User: What chemical problem does this site on the PAS domain S-box-containing protein from Jannaschia pose for a 77-residue minibinder?

Target: MTHAQIGDGGSAGFTPRLPGTAIDAVARSTARIGLVDRDGLIATFSKRLSRDLGFDSPDDLRGLSFASLWHPADRAAVEHAFTKALRGCTQGADVDMSYVHGVERPAHVTFAPGTVGGAVLMTFDWTGPDAA

Starting binder: MLDAEFDRLIRAGARSAGEDARRAVRLVLRYGARLRREGAELSDPRVRALRQLRAVPRASRAFRRAVESVLEDFERQ

This is the structural model for those sequences.
């Protein structure tokens, strides 16, 4: 028998809602993507997306509600898109990531049903002058 | 109950300008995420300490909004 808990010694950081392989695939992706569970909690942001947002690790935001990334004025749109994705429909929203960046950084964020039931995949497309 | 990372948050928030303000926002978000991963409830002293960040003098608007954003998830109980 392995130790029952995987992920670390405390087990508090392990969340069995999503398979570890799905989380790892997103975390290692070179695309600007994030995985969110059915409760709206961030499972991981890819290394590329994490760095774009100024974080060091795909795990830095794990456990935070995805809506916390945006100014309250933008939350209705992203929460609507998230809800549509939970129901199987891909939906996008045009938002500004200035809440995290501190300066204007417009993006189109797409919420799509994940390949794992109850998961939602976020895809970020930077749309402003610094889209590169 | 508070740790060195939280003390850094308080200091960064109090002096927020430019890149320091952006760093402080990221620290708030990362700390909030950590507390959520650890299962902290609204009554946890560390969540209560986060609430005290609402009162940090001269904190940037972005810092204050980040604090509110993180706290909303704890306060939805």
């Amino acid at each position: 028998m392995t130790h029952a808990q995987i992920g670390d010694g405390g087990s508090a950081g392990f969340t069995p809602r999503l398979p570890g392989t799905a989380i790892d695939a997103v975390a290692r992706s070179t695309a600007r993507i994030g995985l969110v569970d059915r409760d709206g909690l961030i499972a991981t942001f890819s290394k590329r997306l994490s760095r774009d947002l100024g974080f060091d690790s795909p795990d830095d935001l794990r456990g935070l509600s995805f809506a916390s990334l945006w100014h309250p004025a933008d939350r209705a749109a992203v929460e609507h898109a998230f809800t549509k994705a939970l129901r199987g429909c891909t939906q996008g929203a045009d938002v500004d990531m200035s809440y995290v960046h501190g300066v204007e950084r417009p993006a189109h964020v797409t919420f799509a049903p994940g390949t794992v039931g109850g998961a939602v995949l976020m895809t970020f497309d930077w749309t402003g002058p610094d889209a590169a | 109950m508070l740790d060195a990372e939280f003390d850094r948050l308080i200091r960064a928030g109090a002096r927020s300008a430019g890149e320091d303000a952006r760093r402080a926002v990221r620290l708030v978000l990362r700390y909030g995420a950590r507390l959520r991963r650890e299962g902290a409830e609204l009554s946890d002293p560390r969540v209560r300490a986060l609430r005290q960040l609402r009162a940090v003098p001269r904190a940037s608007r972005a810092f204050r909004r980040a604090v509110e954003s993180v706290l909303e998830d704890f306060e939805r109980q």

Reply: The site mixes greasy side chains with charged ones and exposed backbone, so a binder must cover nonpolar surface while satisfying the polar groups beside it. All structures and outcomes here are model predictions, not measurements.

User: Binder A33, in helix 2, packs on target L61. Is the A33->I variant predicted to bind less well than the starting design?

Reply: Yes, much weaker binding is predicted, with no reliable pose. A branched side chain probably needs more room than this spot offers.

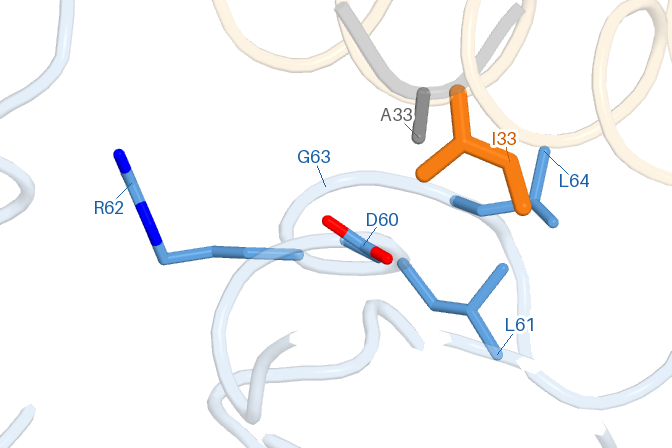
A33->I overlaid on the earlier pose near target L61 and L64, with the old side chain gray, the new orange and the target blue. Each close-up shows one of several predicted models, with close polar atoms joined by dashes; the text goes by what most predictions agree on, which may be fewer bonds.

User: Besides A33, binder R36 grazes target L41 and G63. In helix 4, E72 pairs with target R75, and D73 hydrogen-bonds to target S65 and S68. Does A33->K + R36->L + E72->R + D73->L make a better or worse predicted binder?

Reply: A far worse one, with no dependable placement. Crowding at 33, charge repulsion at 72 and lost hydrogen bonds at 73 could each contribute.

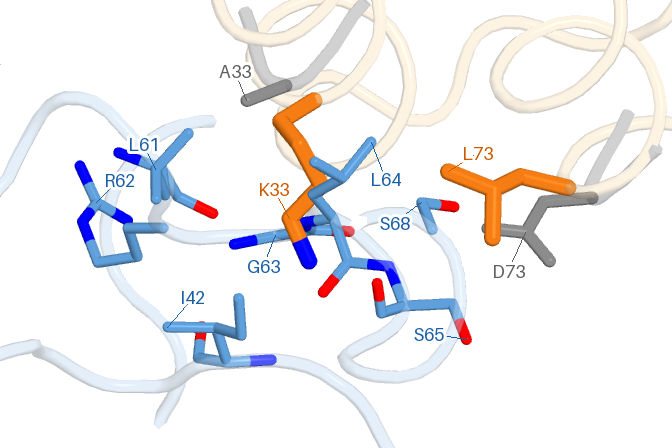
A33->K and D73->L overlaid on the earlier pose near target L61, S65 and S68.

User: Binder L29 rests on target F55 and V100, R30 forms a salt bridge with target D60, and A4 and A17 make no steady contact. Does A4->R + A17->S + L29->R + R30->A improve predicted binding?

Reply: No, it is a large regression, and the pose becomes uncertain. Putting charge against a greasy patch while removing a salt bridge is plausibly costly.

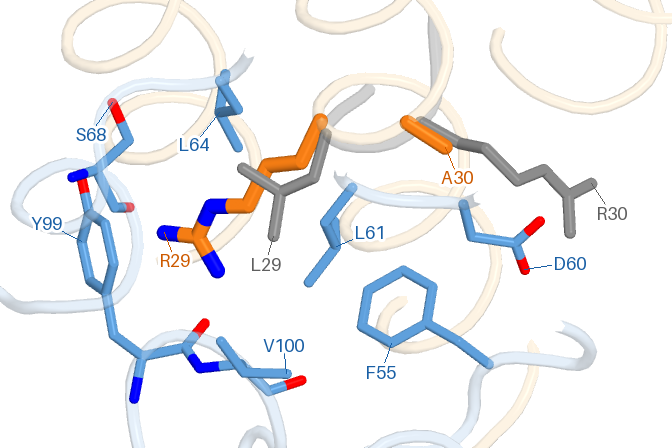
L29->R and R30->A overlaid on the earlier pose near target F55, D60 and V100.

User: Binder R37 hydrogen-bonds to the backbone of target D59 and R62. Predict the consequence of R30->H + R36->G + R37->K + D73->I for target engagement.

Reply: Far weaker engagement is expected, with no convincing pose. Several polar contacts are at risk together, and glycine may loosen helix 2.

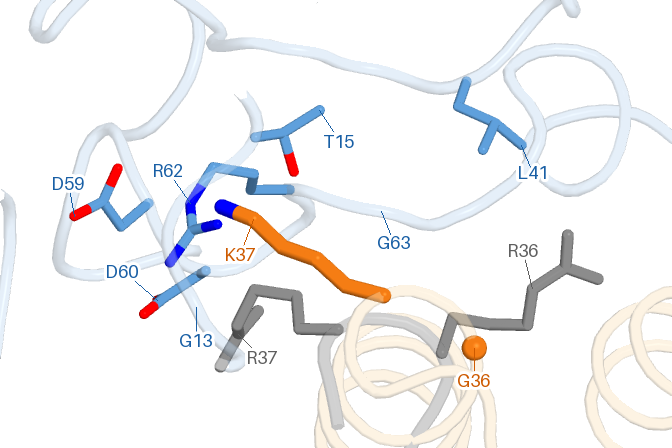
R37->K and R36->G overlaid on the earlier pose near target D59, R62 and G63.

User: Binder D73 hydrogen-bonds to the target's S65 backbone and S68. Is D73->N alone expected to bind less well than the start?

Reply: No, much better binding is expected, and this becomes the best design so far. N73 keeps those hydrogen bonds and packs on target L64. A neutral amide likely costs less to bury beside leucine than a carboxylate does.

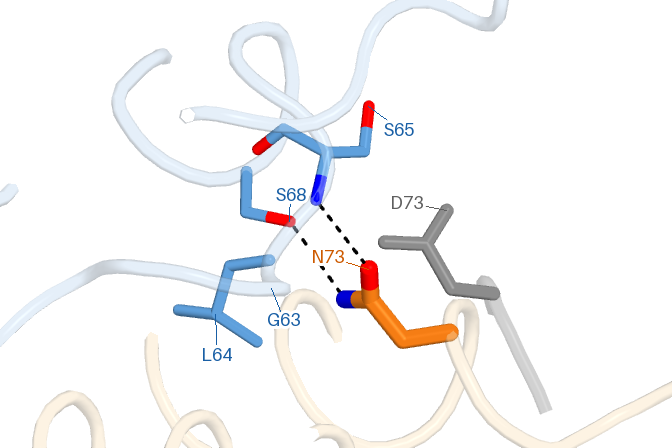
D73->N with target L64, S65 and S68.

User: Binder L29 now touches target F55, L64 and V100. Binder S69 hydrogen-bonds to target S68 and R75 and leans on Y99. Is L29->W + S69->N predicted to make a better or worse binder?

Reply: A better predicted binder, and both mutations are carried forward. W29 spreads across target F55, L61, L64, S68, L69, Y99 and V100, and hydrogen-bonds to the Y99 backbone. N69 adds a hydrogen bond to the target's W70 backbone, while binder R65 loses some contacts. The indole seems to fill a broad nonpolar hollow, though either mutation could supply the gain.

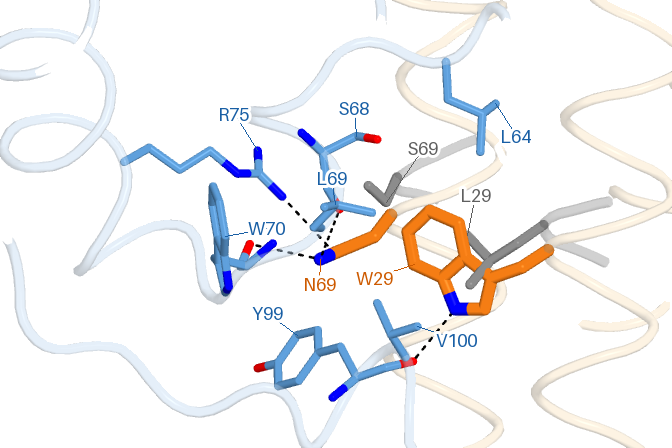
L29->W and S69->N with target L64, W70, Y99 and V100.

User: Binder D7, in helix 1, has no steady target contact. Does D7->E represent a predicted improvement?

Reply: No, modelled binding is neither better nor worse, so it is not kept. E7 also stays clear of the target.

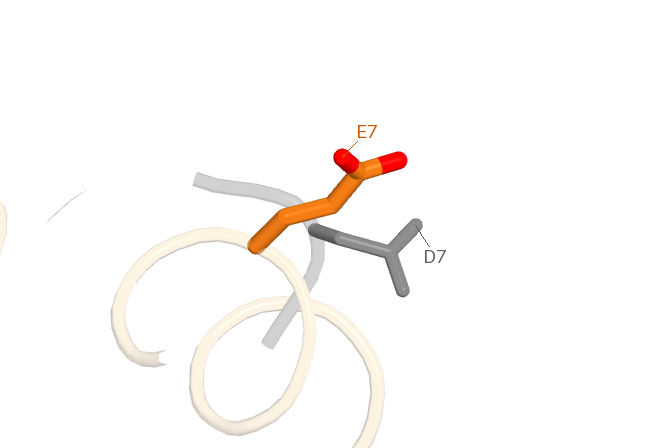
D7->E, with no target residue close enough to draw.

User: Binder V25 touches target V100 and G102, and A33 now meets target L61 and L64. Predict the consequence of V25->A + A33->L.

Reply: Much weaker engagement is predicted, without a trustworthy pose. Leucine may crowd position 33 as isoleucine seems to, although trimming V25 could also matter.

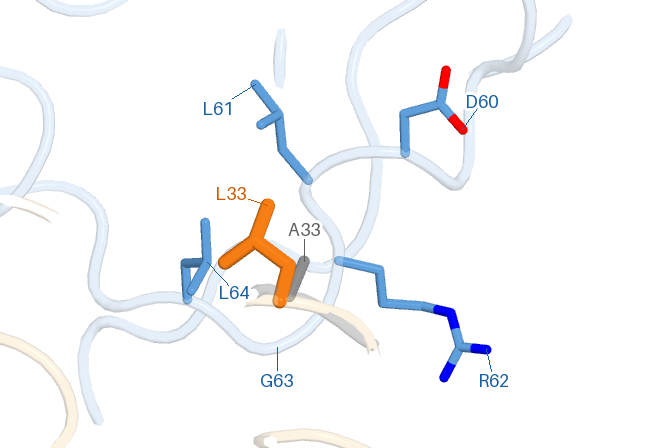
A33->L overlaid on the earlier pose near target L61 and L64.

User: Binder R26 packs on target G54 and F55 and hydrogen-bonds to the G54 backbone, while binder R65 lies on target Y99. Is R26->I + R65->I predicted to bind less well than the best design so far?

Reply: No, comparable binding is predicted, and neither mutation is adopted. I26 keeps the packing without the hydrogen bond, and I65 touches target P72 and Y99. Nonpolar contact may be much of what these arginines provide.

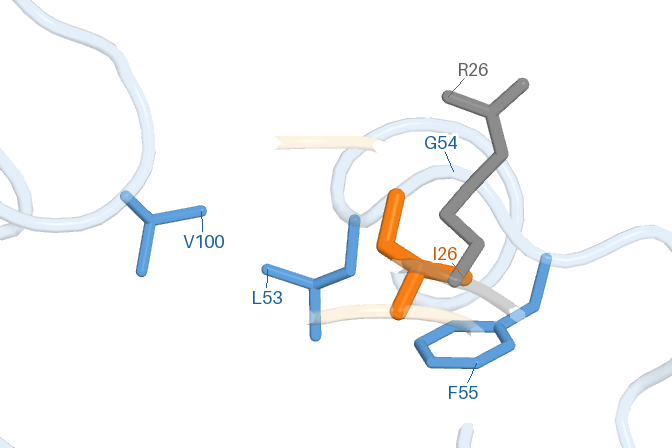
R26->I with target G54 and F55.

User: Binder R37 holds target backbone, R65 covers target Y99, and N69 and N73 both hydrogen-bond to target S68. Should R37->M + R65->L + N69->D + N73->D give a better or worse predicted binder?

Reply: A far worse one, with an unreliable pose. It undoes the favorable change at 73, and methionine cannot replace arginine's hydrogen bonds, but the costs cannot be separated.

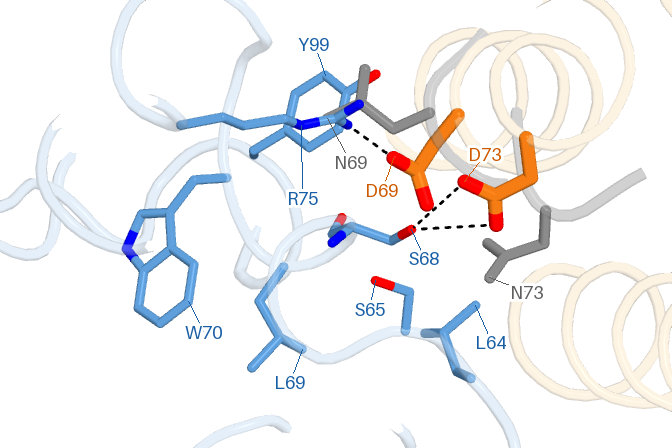
N69->D and N73->D with target S65, S68 and R75.

User: Binder G32, in helix 2, only brushes target L64. Does G32->I improve predicted binding?

Reply: No, it is a large regression. I32 does pack on L64, but binder N73 loses that contact and N69 loses its hydrogen bond to target W70. The added bulk may displace better interactions.

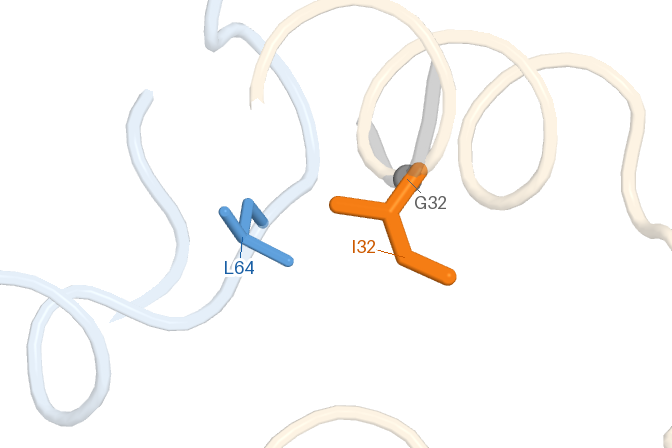
G32->I with target L64.

User: Binder D7 and R34 make no steady contact, V25 touches target V100 and G102, and N69 hydrogen-bonds to target S68, W70 and R75. Predict the consequence of D7->E + V25->A + R34->K + N69->S.

Reply: Stronger engagement is expected, making this the best design so far. E7, A25 and K34 have no steady target contact, and S69 only skims target S68 and Y99, so the contacts do not explain the gain. In hindsight, W29 more likely drives the earlier paired improvement, and L33 the earlier paired loss.

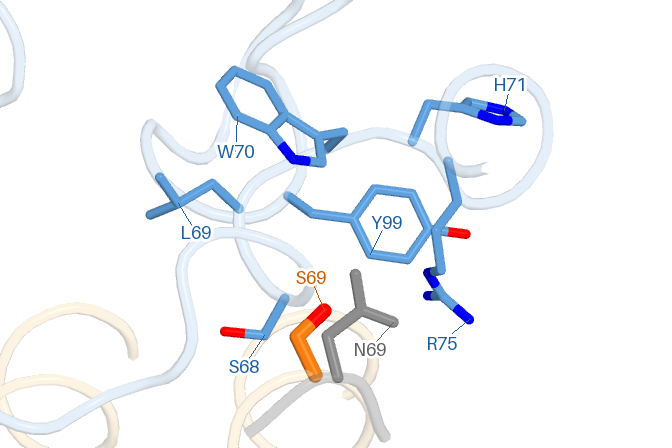
N69->S with target S68, W70, R75 and Y99.

User: Binder R36 lightly touches target F14, L41, G63 and L64, and R65 still packs on target Y99. Is R36->S + R65->L expected to bind less well?

Reply: Yes, weaker binding is expected. S36 gains a hydrogen bond to the target's G63 backbone and L65 stays on Y99, but W29 loses touch with target L69. A small shift in the central packing may outweigh the new bond.

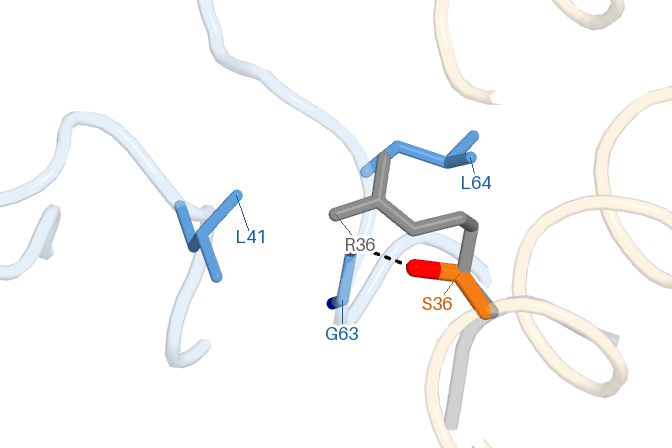
R36->S with target L41, G63 and L64.

User: Binder R22 lies against target G102 and V103, and R26 against target G54 and F55. Is R22->S + R26->V expected to make a better or worse binder?

Reply: A much worse one, with no credible pose. Shortening both side chains may leave this end of helix 2 unsupported. Since isoleucine at 26 is tolerated in another variant, losing arginine there is unlikely to be the whole explanation.

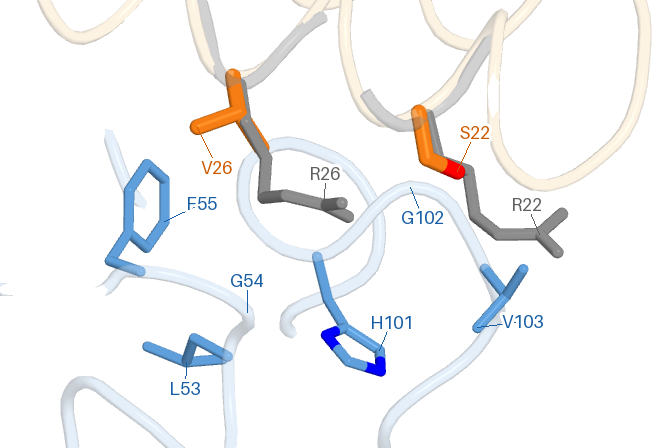
R26->V and R22->S overlaid on the earlier pose near target G54, F55 and V103.

User: Binder A33 meets target L61 and L64, R37 holds target backbone, R65 covers target Y99, and R76 has no steady contact. Does A33->N + R37->I + R65->E + R76->Y represent a predicted improvement?

Reply: No, a steep regression, and the placement is uncertain. A larger, polar residue between leucines and lost hydrogen bonds at 37 are both plausible causes.

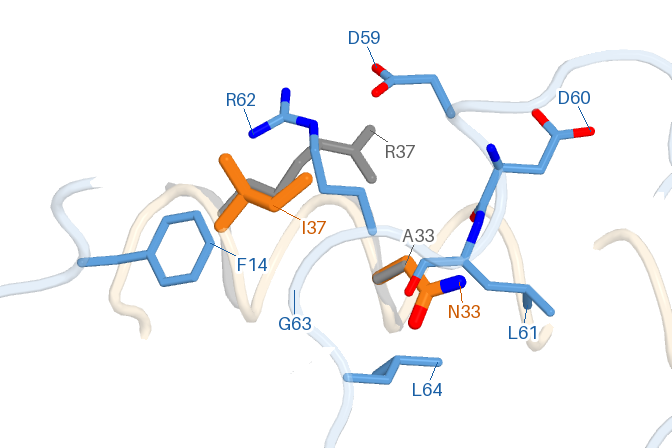
R37->I and A33->N overlaid on the earlier pose near target D59, L61 and R62.

User: Those residues remain in place, as does binder E72's salt bridge to target R75. Predict the consequence of A33->I + R37->V + R65->M + E72->V.

Reply: Far weaker engagement is predicted, again without a firm pose. Isoleucine at 33 is already damaging alone, so this says little about the other mutations.

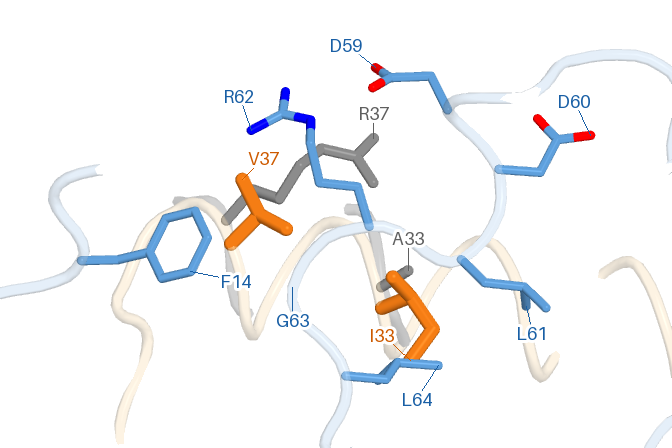
R37->V and A33->I overlaid on the earlier pose near target L61, R62 and L64.

User: Binder W29 occupies the hollow around target F55 and V100, and N73 hydrogen-bonds to target S65 and S68. Is W29->R + N73->H predicted to bind less well?

Reply: Yes, far weaker binding is predicted, and no reliable pose emerges. Arginine would bury a charge among nonpolar residues, and histidine may not match the amide's geometry.

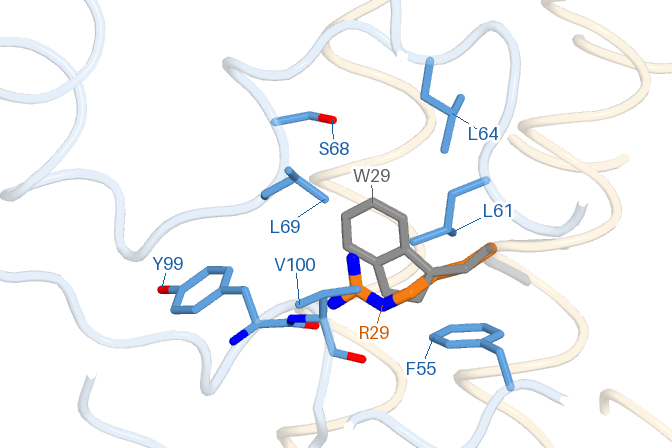
W29->R overlaid on the earlier pose near target F55, L64, Y99 and V100.

User: Binder R30 pairs with target D60, binder A62 touches target G102, binder E68 has no steady contact, and N73 keeps its hydrogen bonds. Does R30->K + A62->F + E68->R + N73->Y make a better or worse predicted binder?

Reply: A far worse one. K30 switches its salt bridge to target D56, F62 stays on G102, and R68 makes no steady contact. Y73 touches target L64 but gives up the hydrogen bonds, and R37 loses its bond to the target's R62 backbone. Those polar losses may explain the drop.

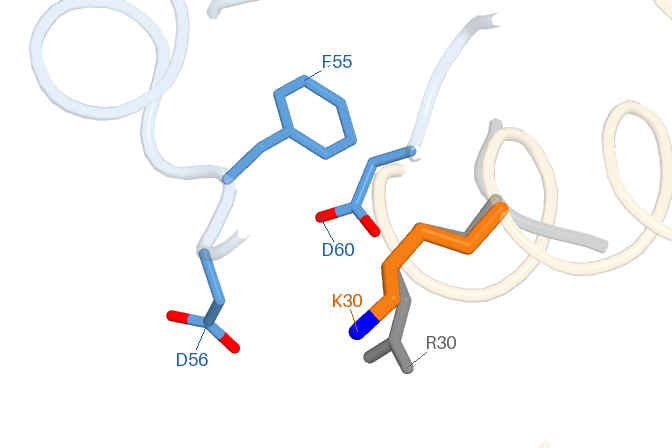
R30->K with target F55, D56 and D60.

User: Binder R22 packs on target G102 and V103. Does R22->E improve predicted binding?

Reply: No, it is a regression. E22 hardly reaches those residues, and binder A62 also loses G102. Arginine's length probably helps it cover this loop, though the charge reversal could matter too.

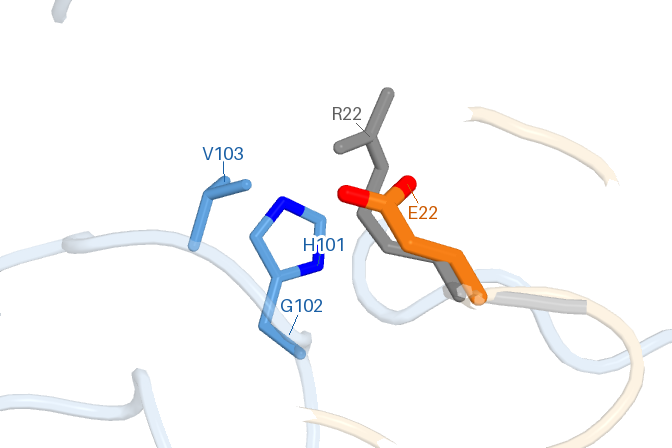
R22->E with target H101, G102 and V103.

User: Which design comes out best, and what does this target want from a binder?

Reply: The best carries D7->E + V25->A + L29->W + R34->K + D73->N. It has a confidently modelled interface and is predicted to bind far better than the start.

Final binder: MLDAEFERLIRAGARSAGEDARRAARLVWRYGAKLRREGAELSDPRVRALRQLRAVPRASRAFRRAVESVLENFERQ

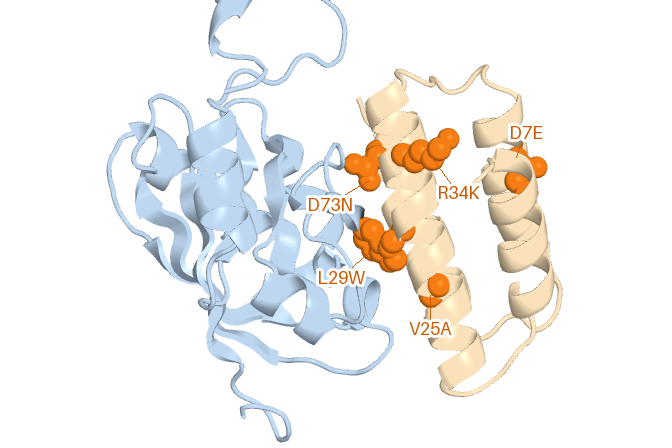
The final complex, with the target pale blue, the binder pale orange and side chains that differ from the start as orange spheres.

The predictions favor tryptophan at binder position 29, filling the hollow around target F55, L64 and V100, and a neutral amide at 73, hydrogen-bonding to target S65 and S68. Beside target L64, they favor staying small, with glycine at 32 and alanine at 33. Position 22 appears to need a long side chain such as arginine.

Around that core, the favored design keeps R30 paired with target D60, R37 bonded to target backbone and E72 paired with target R75, though none is changed alone. Positions 26 and 65 pack against the target and tolerate isoleucine together.

The predictions argue against bulk at 32 or 33, acid at 22 or 73 and, less directly, charge at 29. They also caution against gaining a new contact at the expense of the central packing.